Reshaping an antibody against LeuO

Our target is the HTH-type transcriptional regulator LeuO: MTDLCKLDLNLLKAFVVLLDECNVSRSAQRLSVTQPAMSGILNRLRESFNDPLFVRVQHGMQPTDRAIELGKIARQILTDTPLSTNTPQQAGCLK

Our starting antibody Fv, heavy and light, is: VH: EVQLVQSGGGLVQPGRSLRLSCTASGFTSNNLAYSWVRQAPGKGLEWVGFIDSKKQSYTTEYAASVKGRFTISRDDSKSIAYLQMNSLKTEDTAVYYCTRAHLHKSYWGQGTLVTVSS VL: DVVMTQSPLSLPVTPGEPASISCRSSQSLLTDEGENALDWYLQKPGQSPQLLIYLASNRASGVPDRFSGSGSGTDFTLKISRVEAEDVGVYYCMQSIDYDHVTFGPGTKVDIK

Co-folded model of the target and the binder:
């Protein structure tokens, strides 16, 4: 999953919020961004991974198998990334 | 096999109540909604309402024609959804379908006939 | 309160010939993500409905290539390039633009002449 390691932390956080909510509007509210901004973030994620990541269904959206796999790694990266350190860090790959 | 198996239904008089059940099996996700759709004899499909998953706080919505009379609930420990129909009217006579969507697939139960007649 | 209409309501066909069904919505079904929240269902005689096309133009799993969907905004079309006897049934469009409320079109009955 080397492509996940190239995303900035904000995009990675947004991806995890989308996985939690499975809803663009609620994801936007949770991140305090506009819905068009959240839709733009989803489109950037789709381009980066060349995968729909989420499928719109009649009552929301559902993650693809790829998104579920990527989500496990993304959550681990965010858990392992220190919030306040003297060392500047970006999202990193887990080994 | 992924399937929805329905039960309940039958003939009831106007003003009475009836509960339909929809048993889900083979689904790999607990985060799917259940929807109810009905079809009056010789007529088209009419959406009735839905109940969302626990992740979505079990929110419900209903068509205006049934709101206040019908209640959708679910029991995830048994993988069952229910449609409680109160104050039934003759215009509620229909085949009732439960349905779920998962990714690019739509799953429908076999349908259950409800007849509301004097 | 999205109103869905379909044309024609009845479509007699000859096997081997093309068929086209129109669906129109009272408001745009185009989402901020650039997808049209419009699905097509087929209900064959005596069966539950089955999904044919999702998000205006994508064939559902197992749906033959002769089915195609197109359109955007308020105007949508389902085409069958070469009708087969098994394609008989009622075709419904369905909108889900707001997630909370779903509306079906009135249906188009496709039958063999």
């Amino acid at each position: 999953m080397t492509d996940l390691c190239k995303l900035d932390l904000n995009l990675l956080k947004a991806f995890v919020v989308l996985l939690d909510e499975c809803n663009v509007s609620r994801s936007a509210q949770r991140l305090s961004v506009t819905q068009p901004a959240m839709s733009g973030i989803l489109n950037r994620l789709r381009e980066s991974f060349n995968d729909p990541l989420f499928v719109r269904v009649q009552h929301g959206m559902q993650p693809t198998d790829r998104a579920i796999e990527l989500g496990k790694i993304a959550r681990q990266i965010l858990t392992d990334t220190p919030l306040s350190t003297n060392t500047p860090q970006q999202a990193g790959c887990l080994k | 096999e992924v399937q929805l198996v329905q039960s309940g239904g039958g003939l009831v008089q106007p003003g009475r109540s009836l509960r339909l059940s929809c048993t889900a099996s083979g689904f790999t996700s607990n985060n799917l909604a259940y929807s109810w759709v009905r079809q009056a004899p010789g007529k088209g499909l009419e959406w009735v309402g839905f109940i969302d998953s626990k992740k979505q706080s079990y929110t419900t919505e209903y068509a205006a024609s049934v709101k206040g009379r019908f209640t959708i609930s679910r029991d995830d420990s048994k993988s069952i959804a229910y449609l409680q129909m109160n104050s039934l009217k003759t215009e509620d006579t229909a085949v009732y379908y439960c349905t779920r969507a998962h990714l690019h697939k739509s799953y429908w139960g076999q349908g259950t006939l409800v007849t509301v007649s004097s | 309160d999205v109103v869905m209409t379909q044309s024609p309501l009845s479509l007699p066909v000859t096997p081997g010939e093309p068929a086209s069904i129109s669906c129109r919505s009272s408001q745009s079904l185009l989402t901020d993500e650039g997808e049209n929240a419009l699905d097509w269902y087929l209900q064959k005689p005596g069966q539950s409905p089955q999904l044919l096309i999702y998000l205006a133009s994508n064939r559902a799993s197992g749906v033959p290539d002769r089915f195609s969907g197109s359109g955007s905004g308020t105007d949508f079309t389902l085409k069958i390039s070469r009708v087969e006897a098994e394609d008989v049934g009622v075709y419904y469009c369905m909108q889900s633009i707001d997630y909370d409320h779903v509306t079906f079109g009135p249906g188009t009955k496709v039958d063999i002449k």

The site centers on LeuO's strands and connecting loop from Val55 to Gln62. The light chain gathers around Arg56, and both chains meet His59. To either side, the heavy chain reaches LeuO's Leu19 to Glu21 and Arg26, and the light chain reaches Ser39. Numbering runs sequentially along each chain, with no antibody scheme. Every structure and binding change here comes from computation, and none has been measured. Each variant is built on, and compared with, the best design so far, which we call the template.

Introduce light T31I and E35D, and what you get is a decline in predicted binding. In the template, light Thr31 rests against LeuO's Arg56, while light Glu35 grazes Arg46 and Arg56. Losing a hydroxyl or shortening an acid could matter beside these arginines, but the variant has no reliable pose to tell us which.

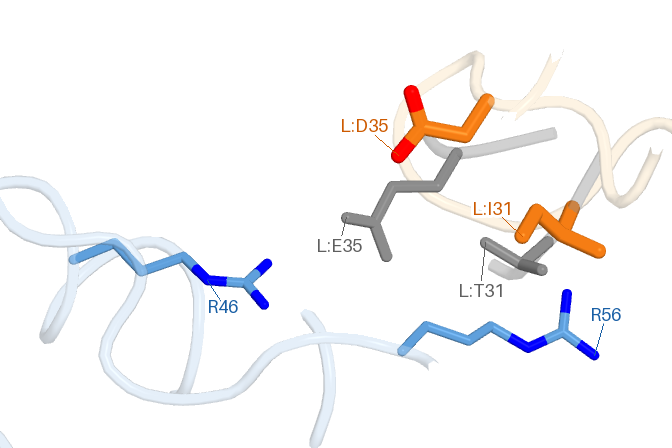
Light T31I and E35D near LeuO's Arg46 and Arg56, with old side chains in gray, new ones in orange and target residues in blue. Only one of the repeated predictions is pictured each time, with dashes for its possible hydrogen bonds; the text counts only contacts that most of the models share.

Take light E35W alone. The verdict is a large predicted loss, with no dependable pose. Although the glutamate hardly touches LeuO's Arg46 and Arg56, its negative charge may complement them from a distance. Tryptophan removes that charge and adds a bulky ring that may not fit.

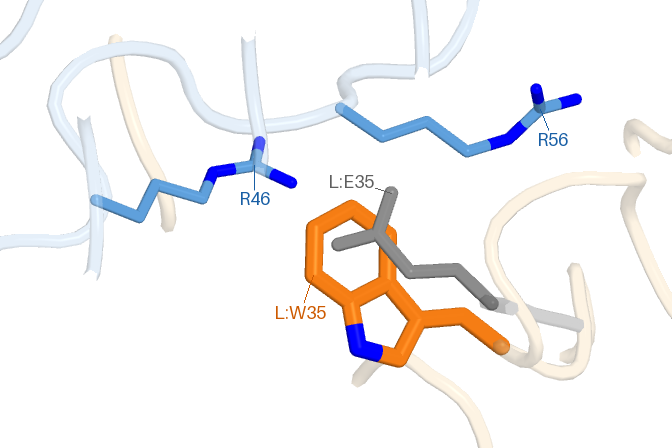
Light E35W beside LeuO's Arg46 and Arg56.

For the heavy S35Y variant, the expected strength of binding shrinks. Heavy Ser35, in CDR-H1, hydrogen-bonds to LeuO's His59. With tyrosine, the complex cannot be placed confidently. Both residues have a hydroxyl, but tyrosine carries it much farther out, plausibly crowding the histidine.

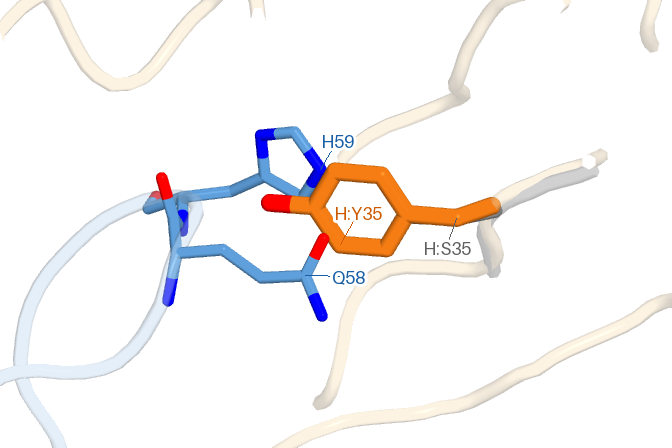
Heavy S35Y, laid onto the template's pose, with LeuO's Gln58 and His59.

Make light Y99A, and you get essentially no shift in modelled binding. Light Tyr99 hydrogen-bonds to LeuO's Arg56, lies against Arg56, His59 and Gly60, and makes a backbone hydrogen bond to His59. Alanine only packs against His59, and heavy Lys55 also loses its bond to LeuO's Asp20 backbone. The contacts don't explain why so much can go at so little cost. We keep the tyrosine.

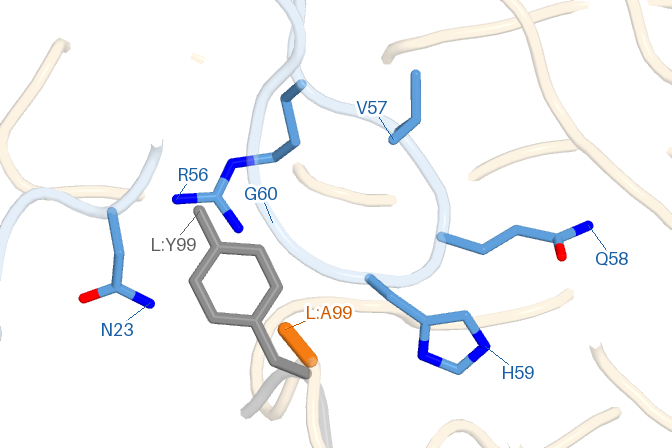
Light Y99A with LeuO's Asn23 and Arg56 through Gly60.

Now combine heavy S35R with light T31I and D98E. The prediction is a large loss, without a trustworthy pose. A long, positive arginine replaces the serine bonded to LeuO's His59, light Thr31 again loses its hydroxyl beside Arg56, and light Asp98, which skims Arg56, gets longer. Crowding at His59 is a reasonable suspicion, though we cannot separate the three mutations.

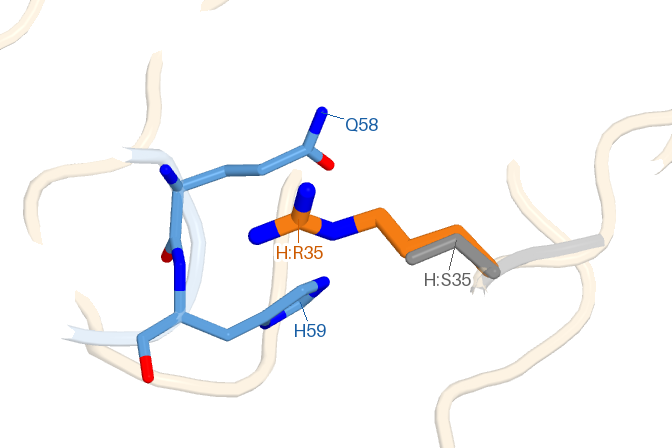
Heavy S35R, laid onto the template's pose, near LeuO's Gln58 and His59.

For light S96P with Y99F, computed binding weakens sharply, and no convincing pose emerges. Light Ser96 makes a backbone hydrogen bond to LeuO's Arg56 and packs against Gln58. Phenylalanine drops the hydroxyl of light Tyr99, but alanine was tolerated there. That makes proline the likelier cause, since it restricts the backbone and could distort CDR-L3.

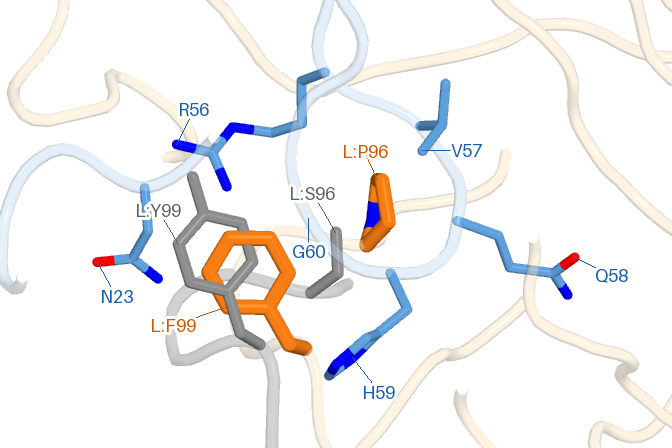
Light S96P and Y99F with LeuO's Asn23 and Arg56 through Gly60.

Introduce heavy A101S, and predicted binding improves. This CDR-H3 residue packs against LeuO's Val57 and makes a backbone hydrogen bond to Gln62, both before and after. Serine stays small while adding a hydroxyl near LeuO's polar Gln58, but no new contact accounts for the gain. This variant becomes the template.

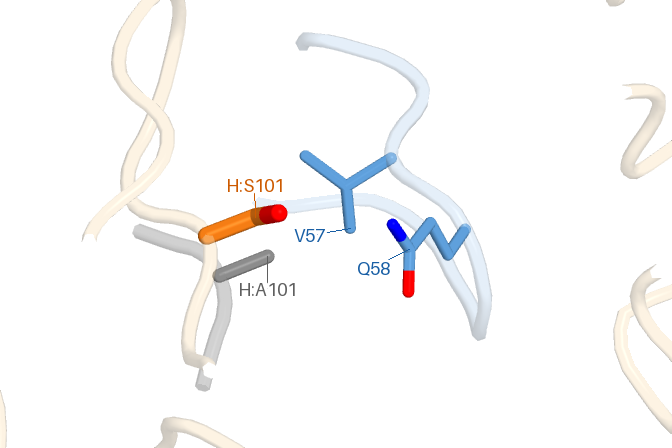
Heavy A101S next to LeuO's Val57 and Gln58.

Next come heavy H102N and light E33D. The computed verdict is a large loss. Heavy His102 only brushes LeuO's Gln62, whereas light Glu33 hydrogen-bonds to Ser39 and packs against it. Aspartate has the same charge but is one carbon shorter, so it may fall short of that helix. With an uncertain pose and two mutations, that remains an inference.

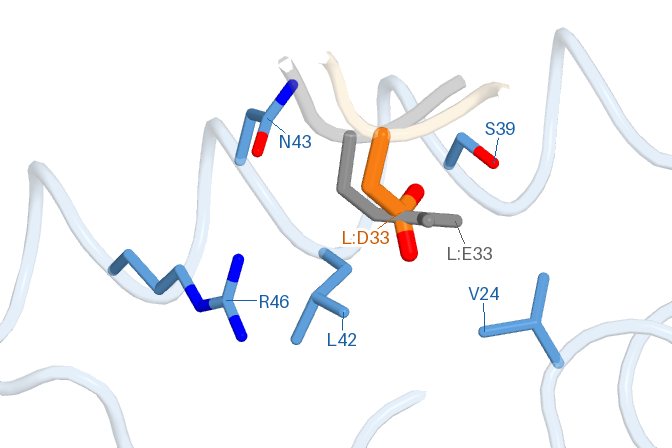
Light E33D, laid onto the template's pose, with LeuO's Val24, Ser39, Leu42, Asn43 and Arg46.

With light D32N, A37T and D98N, the expected strength of binding persists. Position 32 still grazes LeuO's Gln35 and Ser39, and position 37 still packs against Arg56. Position 98 skims Arg56 and now Gln58 too, while light Leu55 loses its packing on Arg56. Neither of these peripheral negative charges seems essential. The template stands.

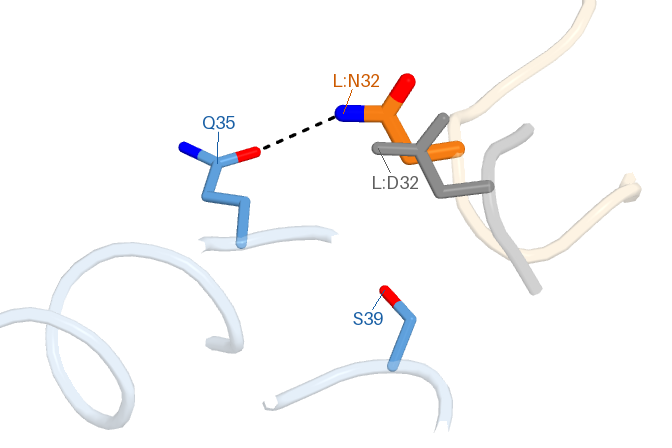
Light D32N near LeuO's Gln35 and Ser39.

Make heavy L32F and light I97V, and you get a steep decline in modelled binding. Light position 97 keeps its backbone hydrogen bond to LeuO's Arg56. Heavy position 32 trades a glancing contact with Gln62 for one with Val55, and the antibody sits in a different pose. Altered side-chain size may reshape the loops, but these small contact changes don't explain the loss.

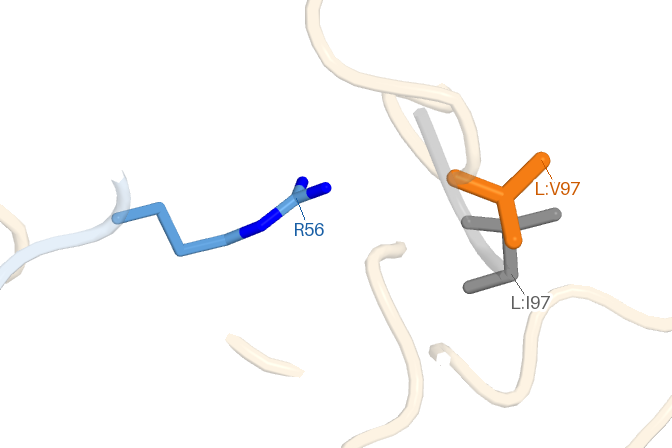
Light I97V beside LeuO's Arg56.

Take heavy S35D. The verdict is a predicted gain. In the current template, the serine only grazes LeuO's Gln58 and His59, while aspartate both hydrogen-bonds to His59 and packs against it. Heavy Ser101 also gains a hydrogen bond to Gln58, and light Val102 now packs there. A short carboxylate is a good partner for a histidine NH, and probably fits where tyrosine could not. We carry it forward.

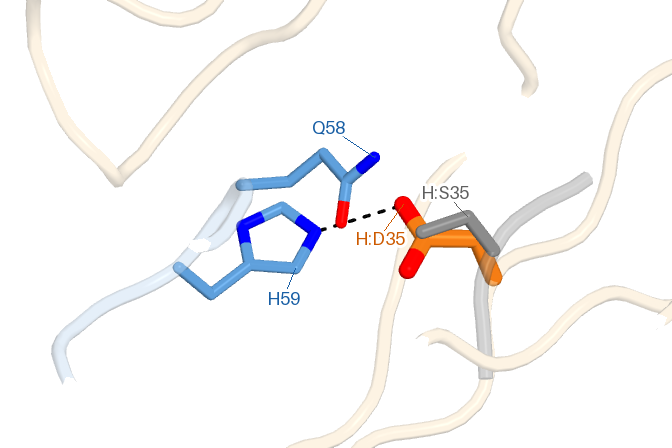
Heavy S35D with LeuO's Gln58 and His59.

For heavy D52N and Q56H with light H101S, the expected strength of binding grows. Heavy Asp52 hardly reached LeuO's His59, but asparagine, whose amide can donate a hydrogen bond, bonds to its backbone. Heavy His56 keeps the bond to Arg26 and exchanges one to the Glu21 backbone for packing against Cys22. Light position 101 has no stable target contact either way.

Nearby, heavy Ala33 now packs against LeuO's His59. Heavy Lys55 gains a bond to the Asp20 backbone and shifts its packing from Asp20 to Cys22. The credit belongs to the three mutations as a group, and all enter the template.

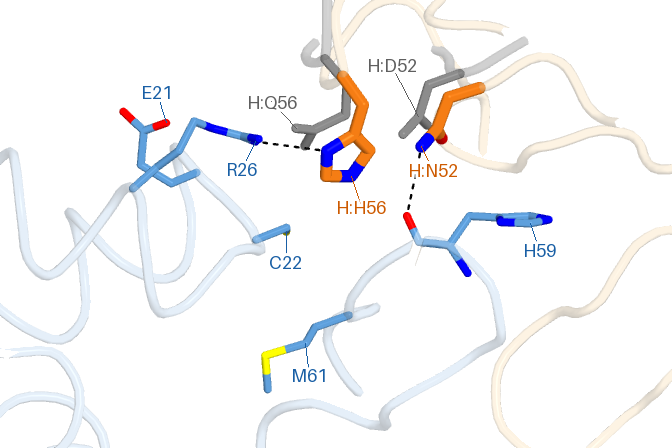
Heavy D52N and Q56H with LeuO's Glu21, Cys22, Arg26, His59 and Met61.

Introduce heavy D35S with light E33D and S96D, and predicted binding falls sharply, leaving no reliable pose. We give up the aspartate on LeuO's His59, shorten the glutamate bonded to Ser39, and put a charge where light Ser96 fits against Arg56 and Gln58. Earlier templates docked with serine at heavy 35, so the light mutations probably contribute.

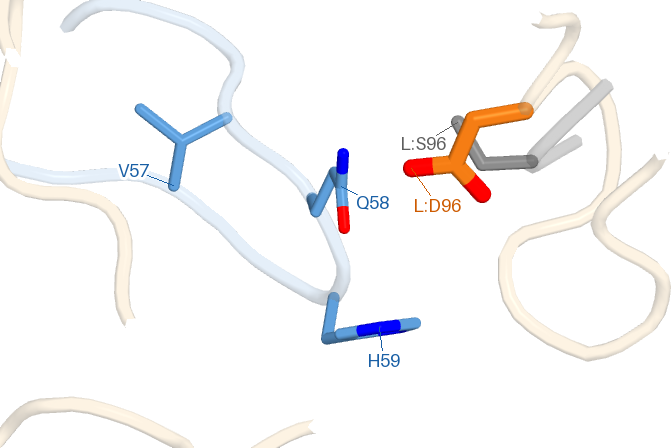
Light S96D beside LeuO's Val57, Gln58 and His59.

Now light A37D. The computed verdict is neutral. Alanine barely reaches LeuO's Arg56 in this template, while aspartate packs against it and forms a salt bridge. The cost of stripping water from the charges may cancel the attraction. With threonine tolerated too, this position looks permissive, and alanine stays.

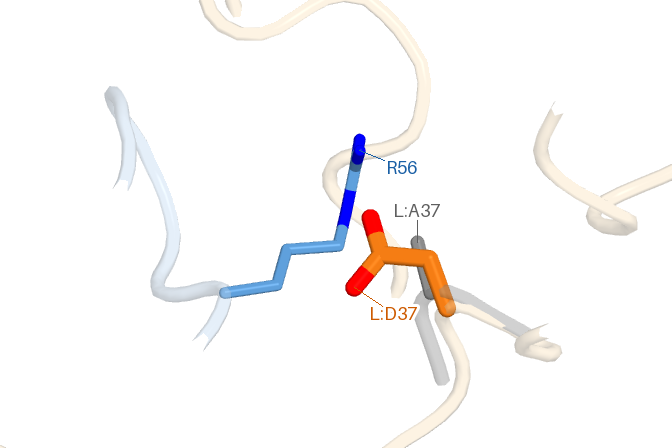
Light A37D with LeuO's Arg56.

For heavy D35R and N52T with light L55A, modelled binding weakens greatly, and the pose is unresolved. Both heavy mutations replace hydrogen-bond partners of LeuO's His59, one with a long side chain of opposite charge. Light Leu55 only skims Arg56. Disruption around His59 is the natural reading, although no single mutation is isolated.

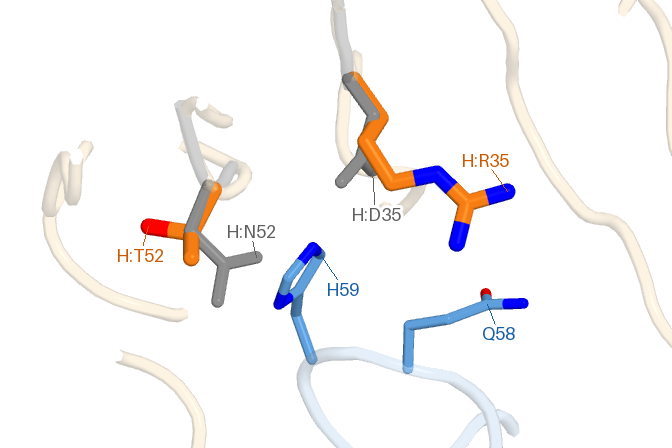
Heavy D35R and N52T, laid onto the template's pose, near LeuO's Gln58 and His59.

Make heavy S29Y and L32I, and you get an improvement in predicted binding. Heavy Ser29 has no lasting target contact, but tyrosine reaches LeuO's Pro63 and Ile68, nonpolar surfaces that suit a ring. Heavy position 32 still just brushes Gln62. Heavy Leu103 loses its packing against Val55 and Gln62. The new ring contact may outweigh that loss, though isoleucine could contribute. We keep both.

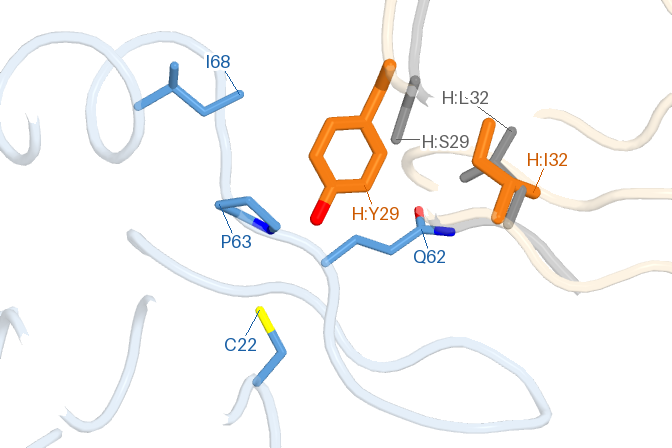
Heavy S29Y and L32I with LeuO's Cys22, Gln62, Pro63 and Ile68.

That variant is the best overall, with a confidently modelled interface and a far better prediction than the start. It carries heavy S29Y, L32I, S35D, D52N, Q56H and A101S, plus light H101S: VH: EVQLVQSGGGLVQPGRSLRLSCTASGFTYNNIAYDWVRQAPGKGLEWVGFINSKKHSYTTEYAASVKGRFTISRDDSKSIAYLQMNSLKTEDTAVYYCTRSHLHKSYWGQGTLVTVSS VL: DVVMTQSPLSLPVTPGEPASISCRSSQSLLTDEGENALDWYLQKPGQSPQLLIYLASNRASGVPDRFSGSGSGTDFTLKISRVEAEDVGVYYCMQSIDYDSVTFGPGTKVDIK

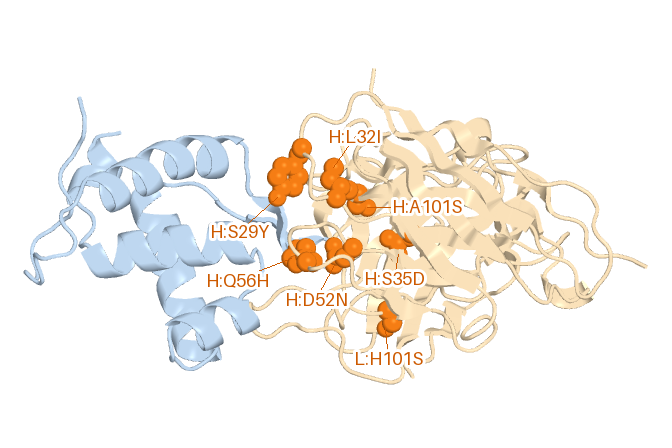
The final complex, with LeuO in pale blue, the antibody in pale orange and side chains that differ from the start as orange spheres.

So what does LeuO want? Around its His59, the predictions favor compact polar partners: aspartate at heavy 35 and, with less direct evidence, asparagine at heavy 52, alongside packing from heavy Ala33 and Phe50. They favor a small serine at heavy 101, against LeuO's Val57 and Gln58. The best design also holds the strands through backbone hydrogen bonds, from heavy 101 and 103 to Gln62 and from light 96 and 97 to Arg56.

At the edges, the favored combinations put an aromatic ring at heavy 29 against LeuO's Pro63 and Ile68, heavy Lys55 on the Leu19 and Asp20 backbone, and heavy His56 between Cys22 and Arg26. They keep full-length glutamates at light 33, reaching Ser39, and at light 35, near the arginines. Side-chain contacts with Arg56 from light 37 and 99 appear to matter less.

The predictions argue against bulky residues at heavy 35 and light 35. From mutations tested only in combination, they also counsel caution with arginine at heavy 35, proline or aspartate at light 96, isoleucine at light 31 and a shortened acid at light 33.